# Antibody substitutions against a Ralstonia immunity protein 30 domain-containing protein

The target was an immunity protein 30 domain-containing protein from Ralstonia, possibly just one domain of it. The site was a mostly helical surface, largely near the C-terminus, mixing charged, polar and hydrophobic side chains.

Target sequence: MRWRLAYGMRVASIDKMASISKCGRNCKSLFDKTRTPFPASLRSNEMTTGNLEILLEKLRKAVTEEASVAAIDAALFSLSSYHSPQSIEVMLGLLDDSFDADEGMFSLIHAAEAFDDSVYVEHMLVALPSLKNKAPKWSSIIMMRAINNQTTRDALVKAVRAAGPEVKQAVMWLCEKINQRSVEFVSKTLPVMLAAK

Starting antibody Fv: VH: QVQLVQSGAEVKKPGASVKVSCKASGYTFTSFYIHWVRQAPGQGLEWMGYIYPLIDYTSYHQNFKDRVTMTRDTSISTAYMELSRLRSDDTAVYYCARLGLIDGRSYGLAIWGQGTTVTVSS VL: DIVMSQSPSSLSASVGDRVTITCKSSQSLDFFGDGKDLLAWYQQKPGKSPKLLIYWGTTLDSGVPDRFSGSGSGTDFTLTISSLQPEDFATYYCQQSLDGYTFGQGTKLEIK

The prefixes H: and L: mark the antibody's heavy and light chains, and unprefixed residues belong to the target. Numbering is sequential along each chain. Every structure and change in binding here was computed, and none was checked by experiment.

Each design was built on and compared with the baseline, meaning the best design so far, initially the starting Fv.

## Histidine in place of H:Tyr107, arginine in place of L:Ser97

With histidine in place of H:Tyr107 and arginine in place of L:Ser97, predicted binding was about the same. In CDR-H3, the tyrosine had only grazed Gln180, whereas histidine hydrogen-bonded to the backbone of Arg181 and Val183. The CDR-L3 arginine kept serine's bonding to Gln180 but lost its backbone bond to Lys177. The pose shifted, and light-chain contacts with Ser140, Trp173 and Glu176 disappeared, perhaps offsetting the gains. Neither substitution was kept.

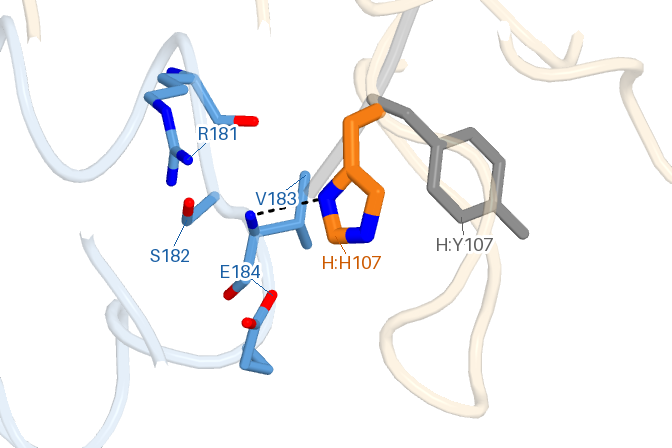
Histidine (orange) in place of H:Tyr107 (gray, overlaid on the new pose), with target residues Arg181 to Glu184 in blue. Dashes in these pictures mark polar contacts in a single prediction; the discussion ignores those that don't recur across predictions.

## Tryptophan in place of H:Phe32, phenylalanine in place of L:Leu38

Tryptophan in place of H:Phe32, with phenylalanine in place of L:Leu38, left predicted affinity essentially unchanged. The original CDR-H1 and CDR-L1 residues had made little contact. Tryptophan now lay against Asn179 and Val183, and phenylalanine against Lys177 and Gln180. The added packing brought no evident benefit, and the baseline stood.

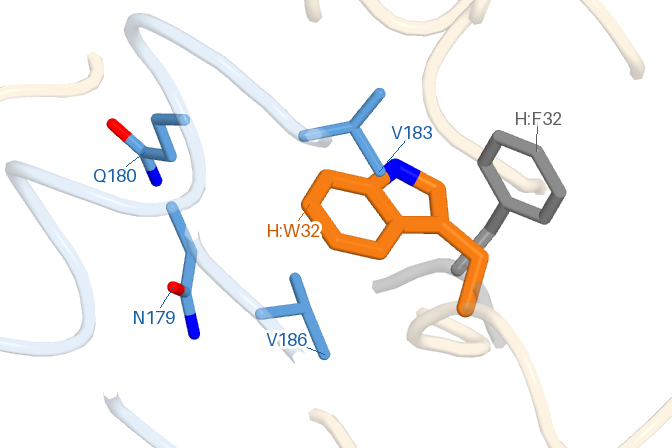
Tryptophan in place of H:Phe32, with Asn179, Gln180, Val183 and Val186.

## Alanine in place of H:Tyr52, arginine in place of L:Tyr101

The design with alanine in place of H:Tyr52 and arginine in place of L:Tyr101 was expected to be a far weaker binder and was dropped. The CDR-H2 tyrosine had rested on Met193, while the CDR-L3 tyrosine had packed against and hydrogen-bonded to Glu176 and Gln180. The new complex could not be modelled reliably, so losing those interactions was only a possible cause.

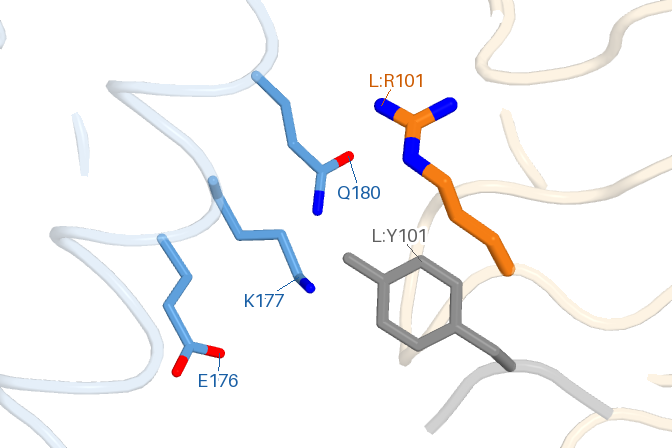
Arginine in place of L:Tyr101, with Glu176, Lys177 and Gln180.

## Leucine in place of H:Arg105

The predicted effect of leucine in place of H:Arg105 was neutral. This CDR-H3 arginine had no consistent partner in the baseline. Leucine touched Ser182, and L:Lys36 gained a backbone hydrogen bond to Arg181, but these contacts apparently added little. Arginine stayed.

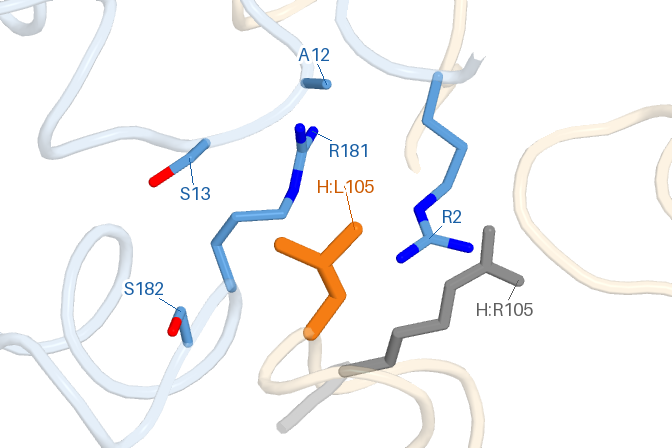
Leucine in place of H:Arg105, the old binder overlaid on the new pose, with Ser13, Arg181 and Ser182.

## Asparagine in place of L:Leu38, aspartate in place of L:Ser97

Predicted affinity increased with asparagine in place of L:Leu38 and aspartate in place of L:Ser97, and this design became the baseline. Asparagine gave up leucine's marginal contact with Gln180. Aspartate retained the backbone hydrogen bond to Lys177 but lacked serine's bonds to Gln180. In the shifted pose, H:Tyr50 gained a hydrogen bond to Glu176, while H:Tyr33 lost one to Asn179.

These contacts did not readily explain the gain. An acid may have suited the nearby Lys177, although arginine had also been tolerated here in another pair, and neither substitution was tested alone.

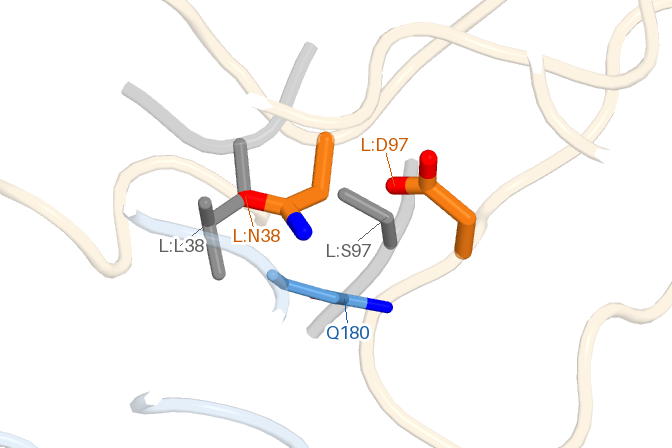
Aspartate in place of L:Ser97 and asparagine in place of L:Leu38, with Gln180.

## Asparagine in place of H:Tyr52, leucine in place of H:Ser106

Asparagine in place of H:Tyr52 and leucine in place of H:Ser106 made predicted binding stronger, and both were carried forward. Asparagine hardly reached Met193, where tyrosine had packed. In CDR-H3, leucine preserved serine's backbone hydrogen bond and packing with Gln180 and also reached Val183. H:Tyr33 gained a hydrogen bond to Glu176 as L:Tyr101 lost one. Covering the hydrophobic valine plausibly helped, but the credit belonged to the pair.

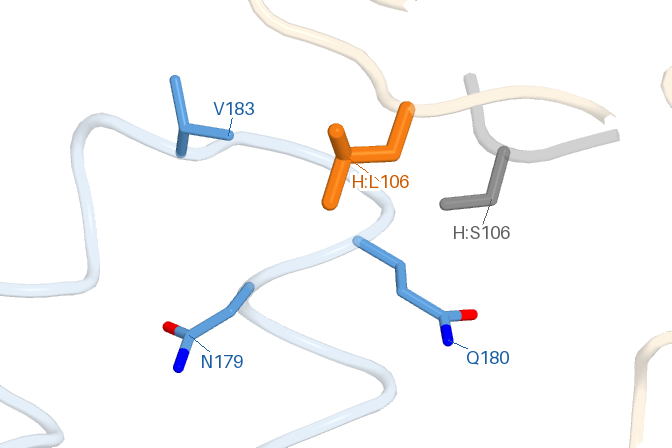
Leucine in place of H:Ser106, with Asn179, Gln180 and Val183.

## Phenylalanine in place of H:Tyr57, proline in place of H:Arg105

With phenylalanine in place of H:Tyr57 and proline in place of H:Arg105, the antibody was less likely to bind, by the model. The CDR-H2 ring still met Met172. Proline lay against Arg181, as arginine did in this baseline, but without the like charge. The contacts left the decline unexplained, though the missing hydroxyl or proline's restricted backbone might have mattered. Both were discarded.

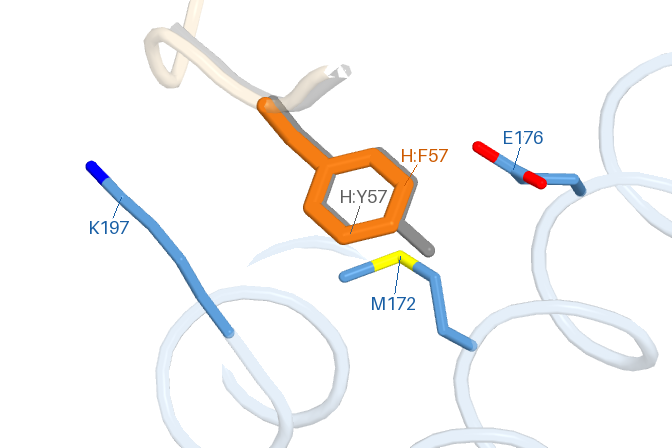
Phenylalanine in place of H:Tyr57, with Met172, Glu176 and Lys197.

## Phenylalanine in place of L:Leu98

Phenylalanine in place of L:Leu98 had a positive predicted effect and joined the baseline. The CDR-L3 leucine had packed against Trp173, with backbone hydrogen bonds to Trp173 and Lys177. Phenylalanine kept the Lys177 bond and settled against Pro136 instead. Aromatic faces often pack well on proline rings, a reasonable explanation for this single substitution's benefit.

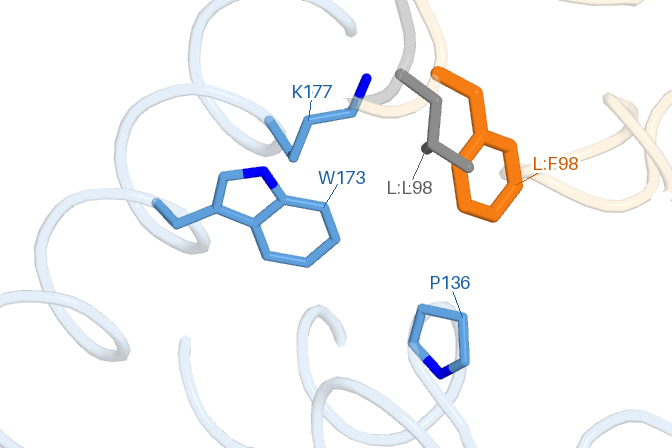
Phenylalanine in place of L:Leu98, with Pro136, Trp173 and Lys177.

## Asparagine in place of H:Tyr33, histidine in place of H:Gly104

Predicted binding held level with asparagine in place of H:Tyr33 and histidine in place of H:Gly104. In CDR-H1, asparagine still hydrogen-bonded to Glu176 but lost the ring's packing. Histidine preserved glycine's backbone bond with Val183 and added contact with Val183 and Glu184. Loss and gain may have cancelled, and the baseline was retained.

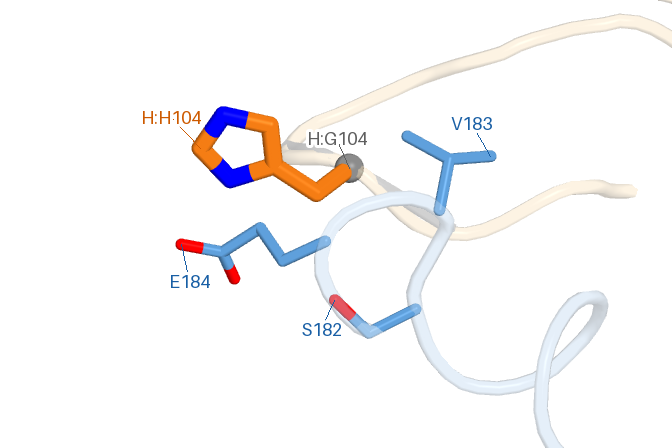
Histidine in place of H:Gly104, with Ser182, Val183 and Glu184.

## Isoleucine in place of H:Leu54 and H:Leu101

Putting isoleucine in place of both H:Leu54 and H:Leu101 decreased predicted affinity sharply. In CDR-H2, H:Ile54 packed against Leu190, which leucine had only brushed. In CDR-H3, H:Ile101 kept the contact with Val183. Nothing in these contacts explained the drop. Branching closer to the backbone may have strained either loop, and both leucines stayed.

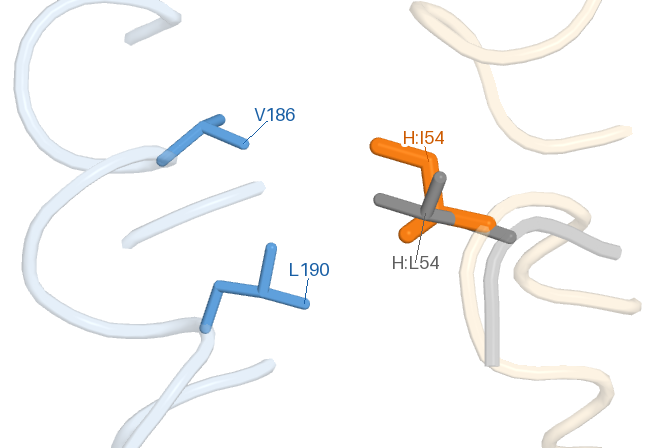
Isoleucine in place of H:Leu54, with Val186 and Leu190.

## Threonine in place of H:Leu106

The design with threonine in place of H:Leu106 was expected to bind about as well as the baseline and was not adopted. The backbone-to-backbone bond with Gln180 survived. Threonine lost leucine's packing on Gln180 and Val183, but its hydroxyl bonded to the Gln180 backbone, suggesting that a polar contact could compensate.

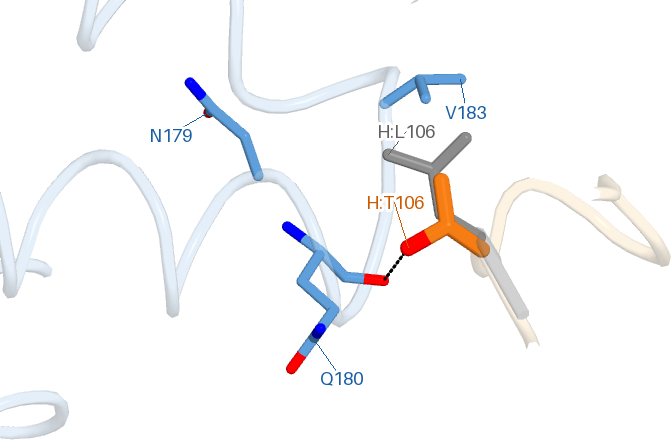
Threonine in place of H:Leu106, with Asn179, Gln180 and Val183.

## Leucine in place of L:Asp99

Leucine in place of L:Asp99 made no clear difference to predicted affinity. The CDR-L3 aspartate had both touched and hydrogen-bonded to Trp173. Leucine offered only packing, while neighbouring L:Phe98 gained contact with the same tryptophan, possibly making up for the lost bond. Aspartate remained.

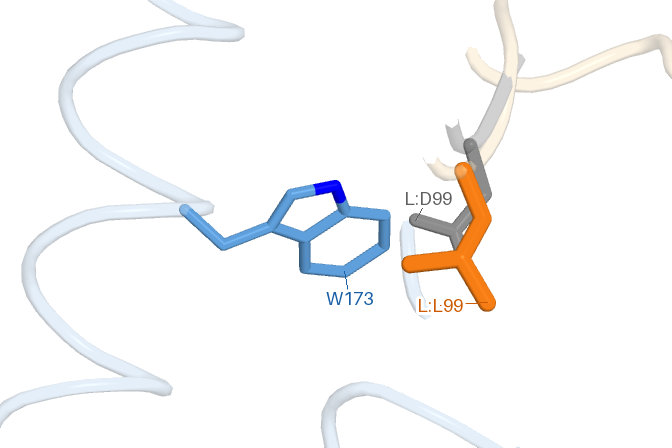
Leucine in place of L:Asp99, with Trp173.

## Histidine in place of H:Arg105

By the model, histidine in place of H:Arg105 left the antibody about as likely to bind. Arginine had pressed against the similarly charged Arg181, whereas histidine hydrogen-bonded to that residue's backbone. The apparent repulsion therefore seemed to cost little, and the baseline was unchanged.

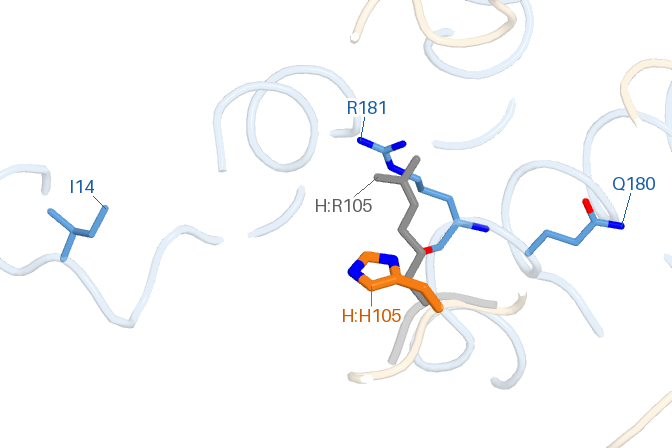
Histidine in place of H:Arg105, with Ile14, Gln180 and Arg181.

## Glutamate in place of H:Tyr57, aspartate in place of H:Arg105

Glutamate in place of H:Tyr57 and aspartate in place of H:Arg105 made predicted binding much weaker. Glutamate still touched Met172 and formed a salt bridge with Lys197, but aspartate scarcely reached Arg181. The pose moved, breaking the H:Leu106 backbone bond with Gln180 and separating H:Leu101 from Val183 and L:Phe31 from Ser140. Those losses probably outweighed the salt bridge and new heavy-chain contacts with Gln180. The pair was set aside.

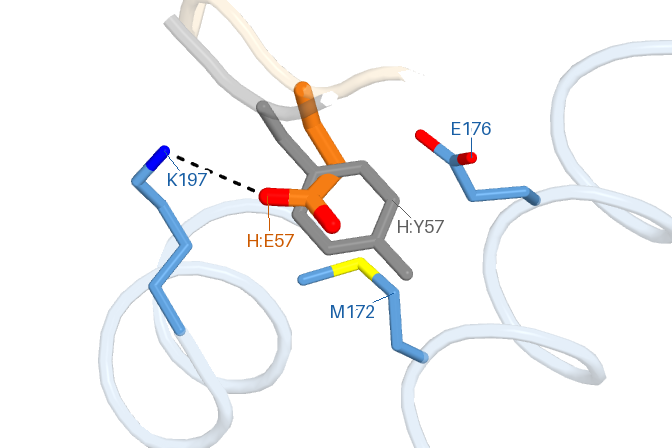
Glutamate in place of H:Tyr57, with Met172, Glu176 and Lys197.

## Threonine in place of L:Asn38, isoleucine in place of L:Asp99

For threonine in place of L:Asn38 with isoleucine in place of L:Asp99, the predicted effect was strongly negative, and neither was kept. Threonine lost asparagine's faint contacts with Lys177 and Gln180. Isoleucine touched Trp173 without aspartate's hydrogen bond, but leucine had done so harmlessly, making that bond an insufficient explanation. Both new residues were beta-branched and may have disturbed their loops.

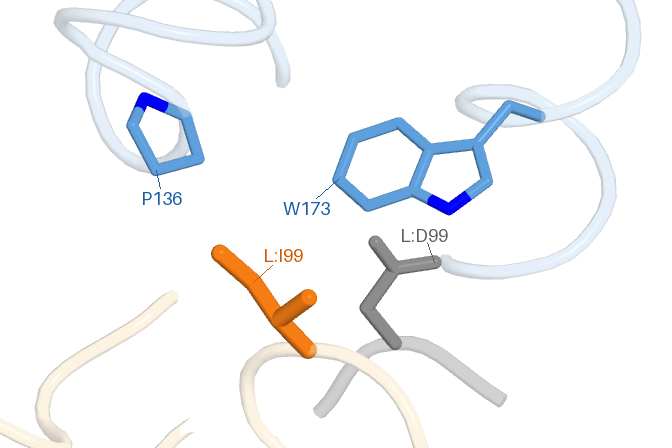
Isoleucine in place of L:Asp99, with Pro136 and Trp173.

## The resulting design

Best sequence overall: VH: QVQLVQSGAEVKKPGASVKVSCKASGYTFTSFYIHWVRQAPGQGLEWMGYINPLIDYTSYHQNFKDRVTMTRDTSISTAYMELSRLRSDDTAVYYCARLGLIDGRLYGLAIWGQGTTVTVSS VL: DIVMSQSPSSLSASVGDRVTITCKSSQSLDFFGDGKDNLAWYQQKPGKSPKLLIYWGTTLDSGVPDRFSGSGSGTDFTLTISSLQPEDFATYYCQQDFDGYTFGQGTKLEIK

This design carried H:Asn52, H:Leu106, L:Asn38, L:Asp97 and L:Phe98, and was expected to be a far stronger binder than the start. Its interface was modelled with confidence.

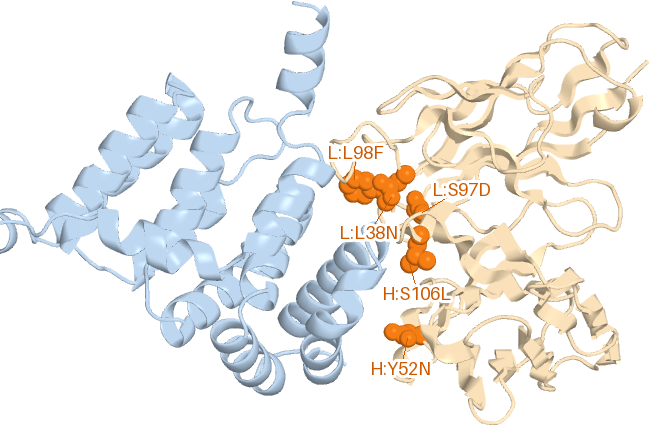
The whole final complex, with the target pale blue, the binder pale orange and side chains differing from the start as orange spheres.

## What the predictions favored

On the light chain, the predictions favored aromatic packing: L:Phe98 against Pro136, L:Phe31 across Pro136, Ser140, Trp173 and Lys177, and L:Phe32 along Lys177 and Arg181. Of these, only L:Phe98 was tested directly. Polar contacts completed the patch, with L:Asp97 and L:Phe98 making backbone hydrogen bonds to Lys177, and L:Asp97 also bonding to Gln180 in the final model.

On the heavy chain, the favored arrangement offered Glu176 hydrogen-bond donors at H:Tyr33 and H:Tyr50. It covered hydrophobic residues with H:Tyr57 on Met172, H:Ile55 on Leu194 and H:Leu101 on Val183. CDR-H3 attached through backbone bonds from H:Gly104 to Val183 and from H:Leu106 to Gln180, where threonine served about equally well. H:Arg105 tolerated leucine or histidine, and L:Asp99 tolerated leucine.

The changes to avoid all came in pairs, so individual blame remained uncertain: alanine at H:52 with arginine at L:101, replacing H:Tyr57 alongside proline or aspartate at H:105, isoleucine at both H:54 and H:101, and threonine at L:38 with isoleucine at L:99. Extra packing or a new salt bridge was no guarantee of stronger predicted binding.